# Designing a minibinder against limonene-1,2-epoxide hydrolase

A methionine, with its flexible, sulfur-bearing side chain, sits on a loop of limonene-1,2-epoxide hydrolase from Chloroflexota. The surrounding site, which includes a helix and the enzyme's C-terminal tail, is the target of a 65-residue minibinder. All structures and binding effects described here come from computation, and none is measured.

Target sequence: MSDAEAVVNAFMAEFDAEHPDPDKLAAYFTDDAIYNNMPVDMPAAEGIEAISAALQGISQMTSRGWEVIHSASVGDIVLNERVDRFEIGGASVDVEVCGVFELRDGKIHRWRDYFDMASFQKQMPGG

Starting binder: MTAFEEPRENLFEKFKKELKKLKKDNSPEAKRKLPLVYAGYYQLFKLFFGGFDDDELEEIEELLE

Backbone model:
Amino acid sequence: MSDAEAVVNAFMAEFDAEHPDPDKLAAYFTDDAIYNNMPVDMPAAEGIEAISAALQGISQMTSRGWEVIHSASVGDIVLNERVDRFEIGGASVDVEVCGVFELRDGKIHRWRDYFDMASFQKQMPGG
Amino acid sequence: MTAFEEPRENLFEKFKKELKKLKKDNSPEAKRKLPLVYAGYYQLFKLFFGGFDDDELEEIEELLE
């Protein structure tokens, strides 16, 4: 396992807690990092302030554990296949994700998640 | 939180309660947290429900006045 993979896996393991601390999550990122949910029609979160807001949103959901299925790396690029499991408003939601991470100096500099919007939106009645 | 109706409605009621609490508190900590909590719920609604609807936006505006 590369040093880059170890950092990403440690970040994923934070979601073993039901409500990971958004300040602790933010500490994994460079100050100029970019986080983007690729299927979502929203701007990327650019810079630590926008990332902190995104992480606050993630922490408002109850994590049911994020399961990394496969992980691979080339240099400072890490890819993982995972299932992000949540409870939201009383409903269980499992999001199958392929994530791409770019590391810089032992921190996450870019994070892009690819997933099927329709697949997980079906799990939220009333949406 | 009770699950008596729909996850969207349950989540929106939780959001309104949190906004009301922070608005009433008005401490330096509450002022720092309010925009983060709003941004977090905005993202959740965008991800799972396509965003807030017009009635929800109107209620939010009233709460933030």
């Amino acid at each position: 396992m590369s040093d880059a993979e170890a950092v990403v896996n440690a970040f994923m393991a934070e979601f073993d807690a039901e409500h990971p601390d958004p300040d602790k999550l933010a500490a994994y990122f460079t100050d100029d990092a970019i986080y983007n949910n690729m299927p979502v029609d929203m701007p990327a979160a650019e810079g630590i302030e926008a990332i902190s807001a995104a992480l606050q949103g993630i922490s408002q959901m109850t994590s049911r554990g994020w399961e990394v299925i496969h992980s691979a790396s080339v240099g400072d690029i890490v890819l993982n296949e995972r299932v992000d499991r949540f409870e939201i408003g009383g409903a269980s939601v499992d999001v199958e994700v392929c994530g791409v991470f770019e590391l810089r100096d032992g921190k996450i500099h870019r994070w892009r998640d690819y997933f099927d919007m329709a697949s997980f939106q079906k799990q939220m009645p009333g949406g | 939180m009770t699950a008596f109706e729909e996850p969207r409605e349950n989540l929106f009621e939780k959001f309104k309660k949190e906004l009301k609490k922070l608005k009433k508190d008005n401490s330096p900590e509450a002022k720092r947290k309010l925009p983060l909590v709003y941004a977090g719920y905005y993202q959740l609604f965008k991800l799972f429900f396509g965003g807030f609807d017009d009635d929800e936006l109107e209620e939010i505006e009233e709460l933030l006045e």

Mutations are always in the binder, whose helices 1 and 2 face the site. Each mutant is compared with the parent sequence, meaning the best design so far.

## Helix 2 and its neighbours

Problem: Binder P7, in helix 1, touches target G89, A91 and P125, while Q43, in helix 2, touches target A54. What does P7→A + Q43→F do?

Solution: Predicted binding is improved, and this mutant becomes the parent sequence. A7 keeps only target G89, but F43 reaches target Y35, M42, A54 and I58. The ring plausibly fills a hydrophobic pocket, and alanine may suit the helix better than proline, though the two effects cannot be separated.

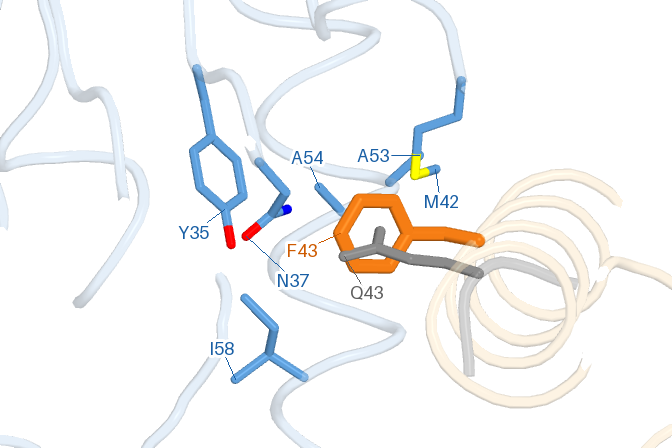
Q43→F near target Y35, M42, A54 and I58, with the old side chain gray, the new one orange and target residues blue. Throughout, dashed lines are the polar contacts of just the one model drawn; the text goes by what most predictions agree on, which may be fewer bonds.

Problem: Binder F43 now lies against target Y35, M42, A54 and I58. How does F43→I fare?

Solution: The mutant is expected to be a weaker binder and has no reliable pose, so F43 stays. Isoleucine is hydrophobic too, but its short, branched shape probably cannot span the pocket.

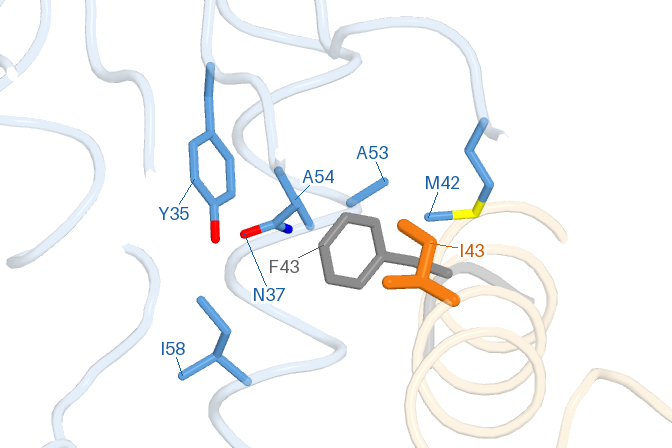
F43→I beside target Y35, M42, A54 and I58.

Problem: Binder K46, in helix 2, rests against target M42. What follows from K46→G?

Solution: Predicted binding is much weaker, and the binder cannot be placed with confidence. Glycine leaves no side chain to cover the methionine and may also loosen the helix. K46 is kept.

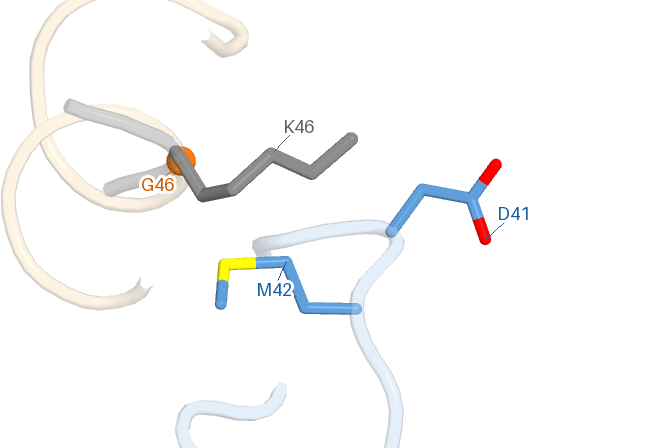
K46→G next to target D41 and M42.

Problem: Binder F43 occupies the pocket between target Y35, M42, A54 and I58. What is the effect of F43→H?

Solution: Predicted binding is reduced, with an uncertain pose, and the mutation is dropped. Histidine keeps a flat ring, but a smaller, more polar one that likely suits these greasy surroundings poorly.

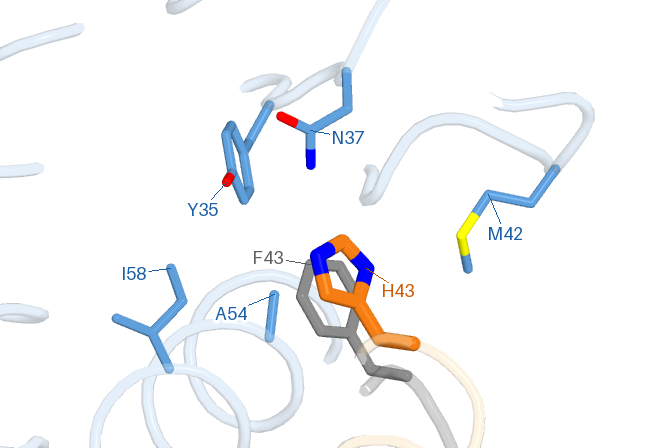
F43→H among target Y35, M42, A54 and I58.

Problem: In helix 2, binder L36 touches target A53 and Q56, and L44 touches target G57 and M61. What happens with L36→Y + L44→R?

Solution: This mutant is predicted to bind far more weakly, and no dependable pose emerges. Arginine brings charge to a nonpolar contact and tyrosine adds bulk against the target helix; either could be responsible. Both leucines remain.

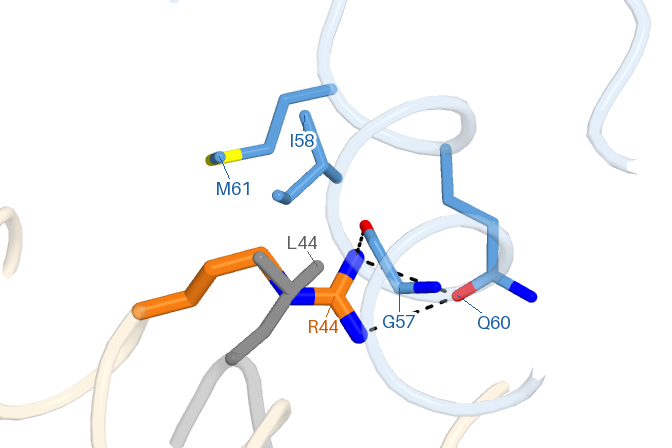
L44→R near target G57, I58, Q60 and M61.

Problem: Binder E18, in helix 1, grazes target Q60, and G40, in helix 2, lightly brushes target A53, Q56 and G57. How does E18→V + G40→K compare?

Solution: Predicted binding is sharply reduced and the pose is unresolved, so neither mutation is kept. Glycine may let the binder and target helices approach closely, leaving no room for lysine, although valine could also contribute.

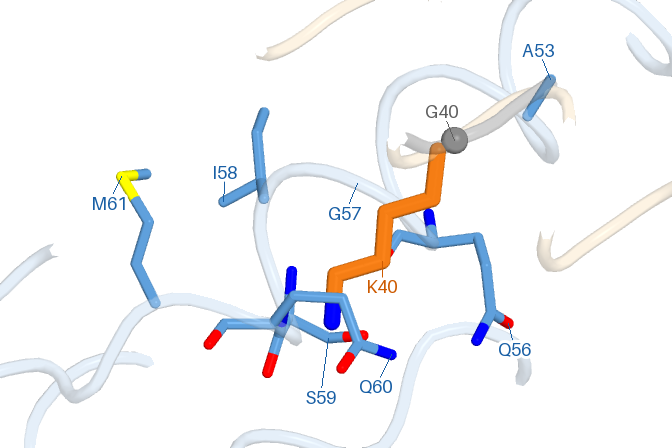
G40→K, laid onto the parent's pose, near target A53, Q56 and G57.

## The target's tail and loops

Problem: Binder F4, early in helix 1, contacts M124 and G127 in the target's tail. What does F4→Y change?

Solution: The mutant is predicted to bind much more tightly and becomes the parent sequence. Y4 keeps those contacts, adds target G126 and forms a backbone-to-backbone hydrogen bond with target P125. That bond does not involve the new hydroxyl, so tyrosine may help by seating this end of the helix better against the tail.

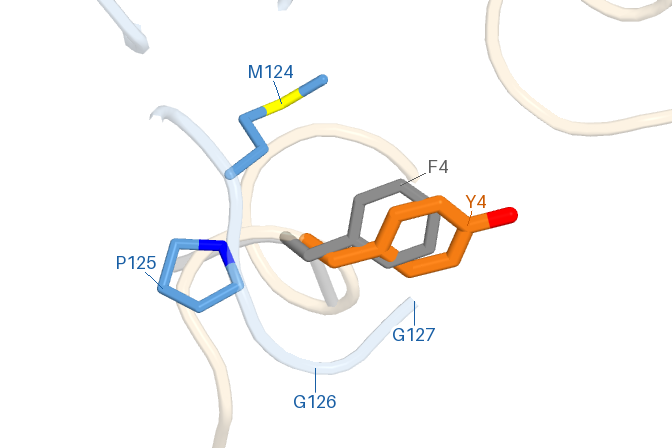
F4→Y alongside target M124, P125, G126 and G127.

Problem: Binder K46 lies against target M42. What comes of K46→E?

Solution: Predicted binding is essentially unchanged, and the parent keeps K46. E46 still touches target M42. Taken with the glycine mutant, this suggests that a helix-compatible side chain with some carbon to offer matters more than the sign of its charge.

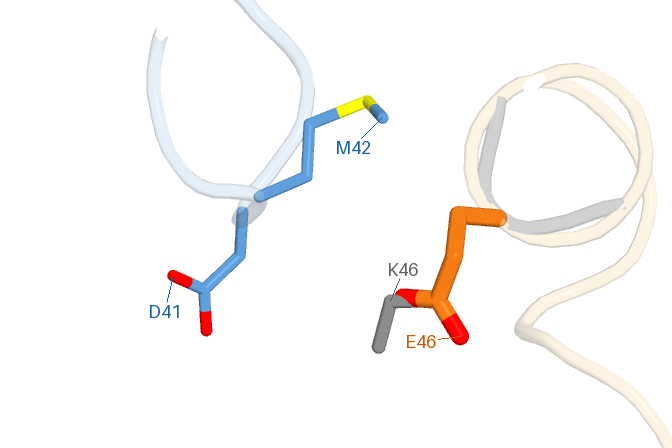
K46→E next to target D41 and M42.

Problem: Binder G40 skims target A53, Q56 and G57, while L47, in helix 2, contacts target N37, V40 and M42. What does G40→Y + L47→F do?

Solution: A much weaker binder is expected, with no trustworthy pose, and the parent stands. Both mutations add bulk and could crowd the interface. Position 40 is again a suspect, but it has not been changed alone.

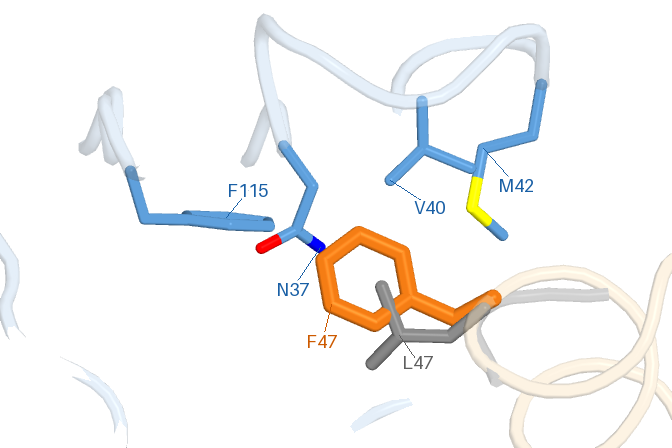
L47→F, laid onto the parent's pose, near target N37, V40, M42 and F115.

Problem: Binder Y4 touches target M124, G126 and G127 and hydrogen-bonds to target P125. Binder F48, in helix 2, meets target M61, F86, I88 and F120. How does Y4→F + F48→L fare?

Solution: Predicted binding is far weaker, so both mutations are discarded. F4 stays by the tail but loses the hydrogen bond and target G126, while L48 no longer reaches target F86. Undoing the tyrosine gain could explain much of the drop, leaving leucine's share unclear.

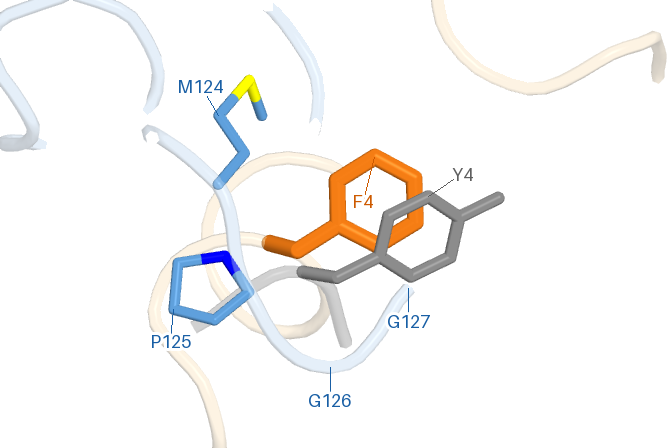
Y4→F alongside target M124, P125, G126 and G127.

Problem: Binder Y4 lies along the target's tail, and L11, in helix 1, touches target I88. What results from Y4→F + L11→K?

Solution: The mutant is predicted to bind much more weakly and is set aside. F4 touches target I88, M124 and P125 without the backbone bond. K11 trades target I88 for a hydrogen bond to the backbone of target Q60, and binder A7 and N10 lose target G89. Helix 1 seems less well seated, though the missing tyrosine obscures lysine's own effect.

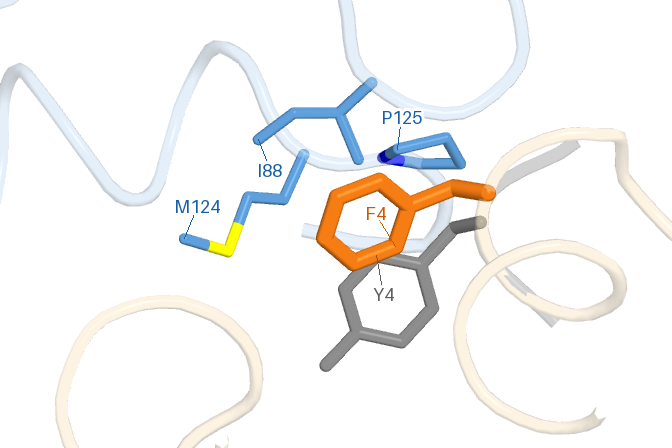
Y4→F near target I88, M124 and P125, with the old binder laid onto the new pose.

## The rim and the end of helix 2

Problem: Binder E18 only just reaches target Q60. What is the effect of E18→R?

Solution: Predicted binding is reduced, so E18 stays. R18 makes only glancing contact with target Q56 and Q60, which does not explain the loss. The charge reversal might be unfavorable within lysine-rich helix 1.

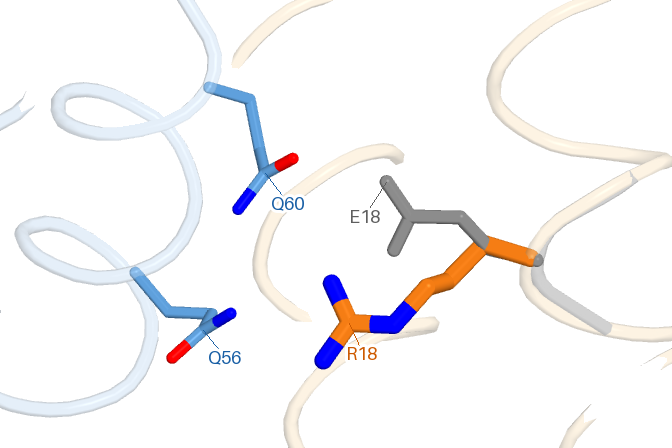
E18→R near target Q56 and Q60.

Problem: Binder E6, in helix 1, grazes target G89, and K46 touches target M42. What happens with E6→Q + K46→E?

Solution: Predicted binding is about the same, and the parent is retained. Both new residues keep the old contacts, although binder Y4 loses target M124. Since K46→E alone is neutral, the charge at position 6 appears to matter little.

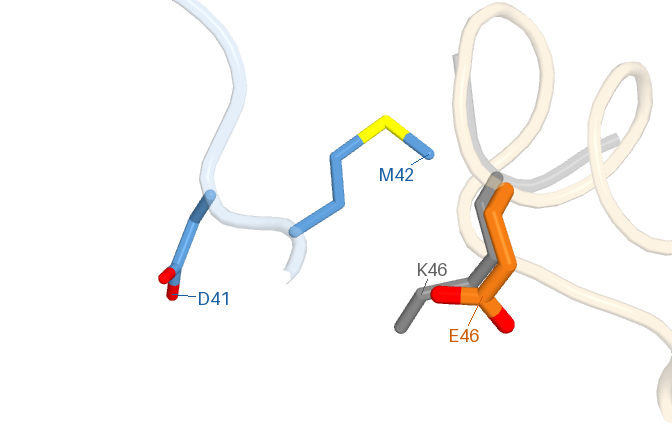
K46→E, from the double mutant, beside target D41 and M42.

Problem: Binder L47 contacts target N37, V40 and M42, and F48 contacts target M61, F86, I88 and F120. How does L47→E + F48→D compare?

Solution: Predicted binding is greatly reduced and the pose is in doubt, so neither is adopted. Burying carboxylates on this mostly nonpolar surface would strip them of water with little compensation, a likely cost of the pair.

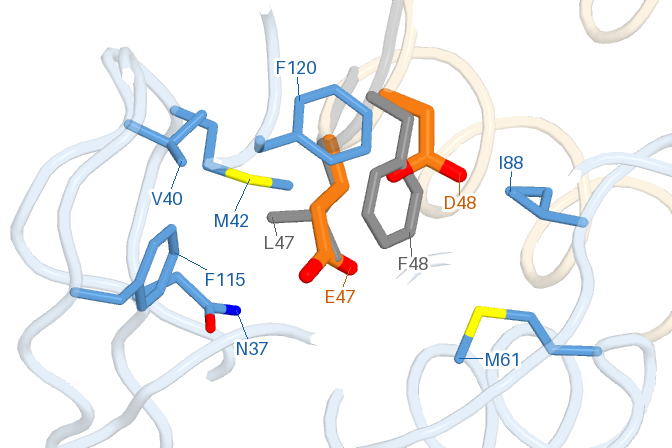
L47→E + F48→D, laid onto the parent's pose, near target V40, M42, M61, I88 and F120.

Problem: Binder E18 brushes target Q60, while F48 sits among target M61, F86, I88 and F120. What does E18→S + F48→V do?

Solution: The mutant is expected to be a far weaker binder and is not kept. S18 has no consistent target contact, and V48 reaches only target I88 and F120. Binder L47 also loses target V40 and M42, and F49 loses target M124. Valine probably underfills the pocket, but serine may share the blame.

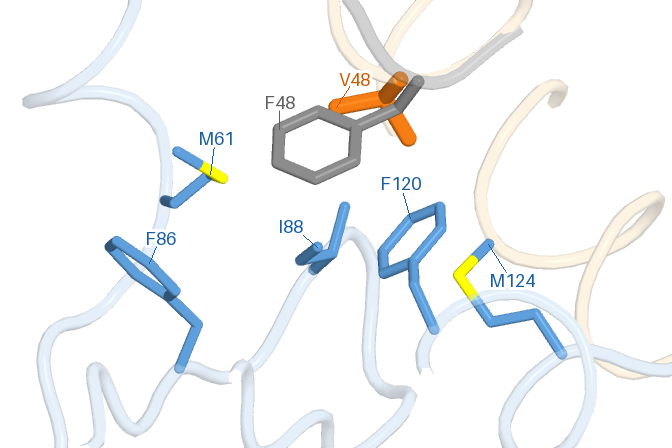
F48→V among target M61, F86, I88, F120 and M124.

## Helix 1 and the surrounding surface

Problem: In helix 1, binder A3 touches target P125 and L11 touches target I88. What follows from A3→V + L11→M?

Solution: Predicted binding is stronger, making this the parent sequence. V3 stays on target P125, while M11 spans target Q60, I88 and G89. Binder L44 and F49 also gain target I88, although K14 loses a hydrogen bond to the backbone of target Q60. Fuller nonpolar packing is a plausible reason, with neither mutation tested alone.

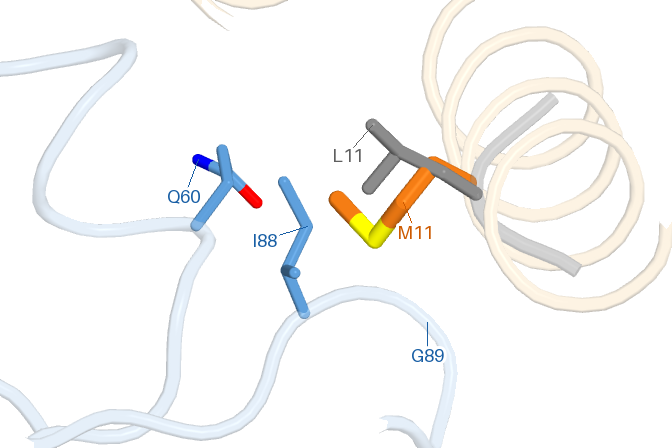
L11→M near target Q60, I88 and G89.

Problem: Binder A7 sits against target G89. How does A7→E fare?

Solution: Predicted binding is much weaker, so A7 remains. E7 hydrogen-bonds to the backbone of target G89, but the binder shifts: T2 loses target G126, V3 leaves target P125, and Y4 loses its backbone bond. The longer, charged side chain apparently gains its bond at the expense of the fit along the tail.

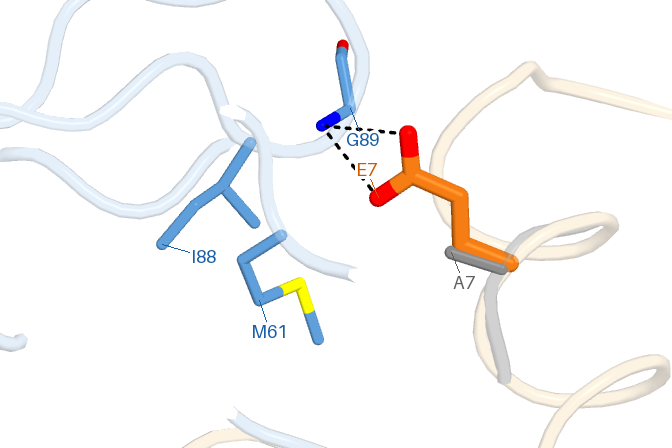
A7→E near target M61, I88 and G89, with the old binder laid onto the new pose.

Problem: Binder F52, in a loop after helix 2, has no persistent target contact. What does F52→L change?

Solution: Predicted binding is effectively unchanged, and the parent keeps F52. Leucine also stays clear of the target, which likely explains the tolerance.

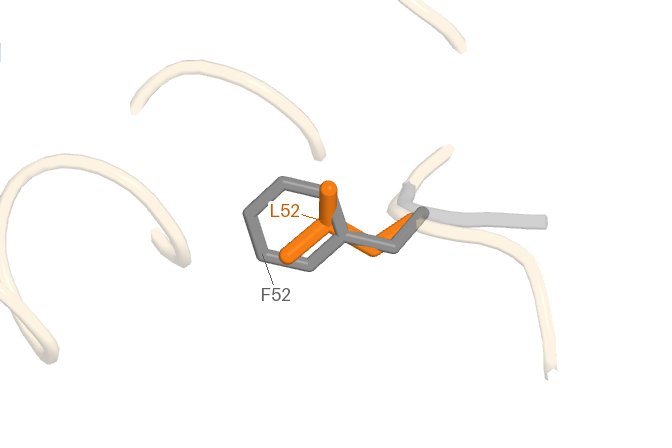
F52→L, with no target residue close enough to be drawn.

Problem: Binder K14, in helix 1, hydrogen-bonds to target Q60, and F43 contacts target Y35, M42, A54 and I58. What results from K14→Y + F43→W?

Solution: The mutant is predicted to bind far more weakly and is not carried forward. It adopts a different pose, with Y14 against target Q121, G126 and G127, and W43 against target G57 and Q60. Tryptophan may be too large for the pocket, though losing the lysine's bond could also matter.

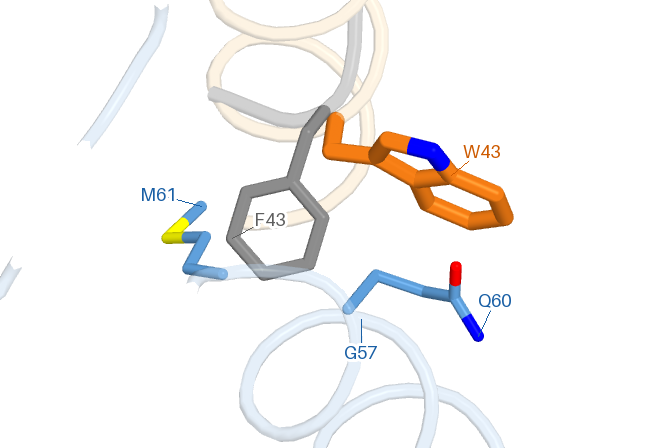
F43→W near target G57, Q60 and M61, with the old binder laid onto the new pose.

## The complete interface

The best design carries A3→V + F4→Y + P7→A + L11→M + Q43→F. Its predicted binding is much stronger than that of the starting binder, and its interface is modelled with confidence.

Final binder: MTVYEEARENMFEKFKKELKKLKKDNSPEAKRKLPLVYAGYYFLFKLFFGGFDDDELEEIEELLE

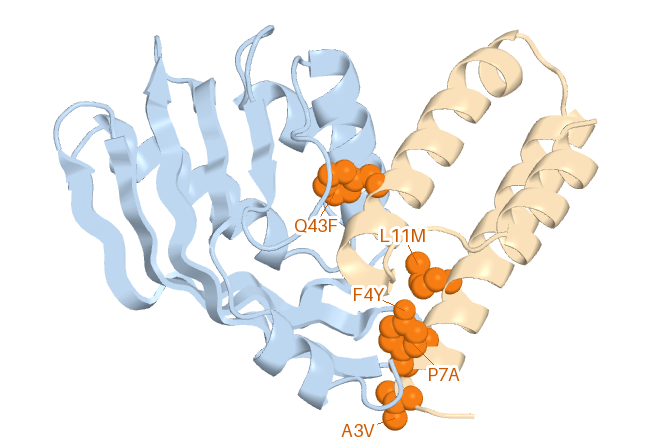
The final complex, with the target pale blue, the binder pale orange and side chains that differ from the start as orange spheres.

The predictions favor a closely fitted hydrophobic face on binder helix 2. Phenylalanine at 43 suits the pocket of target Y35, M42, A54 and I58 better than isoleucine or histidine. Evidence from combined mutations supports keeping F48 against target M61, F86, I88 and F120, leucines at 36, 44 and 47, and glycine at 40. Binder position 46 accepts lysine or glutamate beside target M42.

On helix 1, the predictions favor tyrosine at 4 along the target's tail, small alanine at 7 against target G89, and V3 together with M11 by target P125 and I88. Binder N10 supplies a hydrogen bond to target G89, while K14 and Y41 bond to target Q60.

The predictions argue against glycine at binder position 46, glutamate at 7 and arginine at 18. More tentatively, this target seems to disfavor charge on the binder's hydrophobic face, added bulk at 40 or 43, and smaller side chains at 48.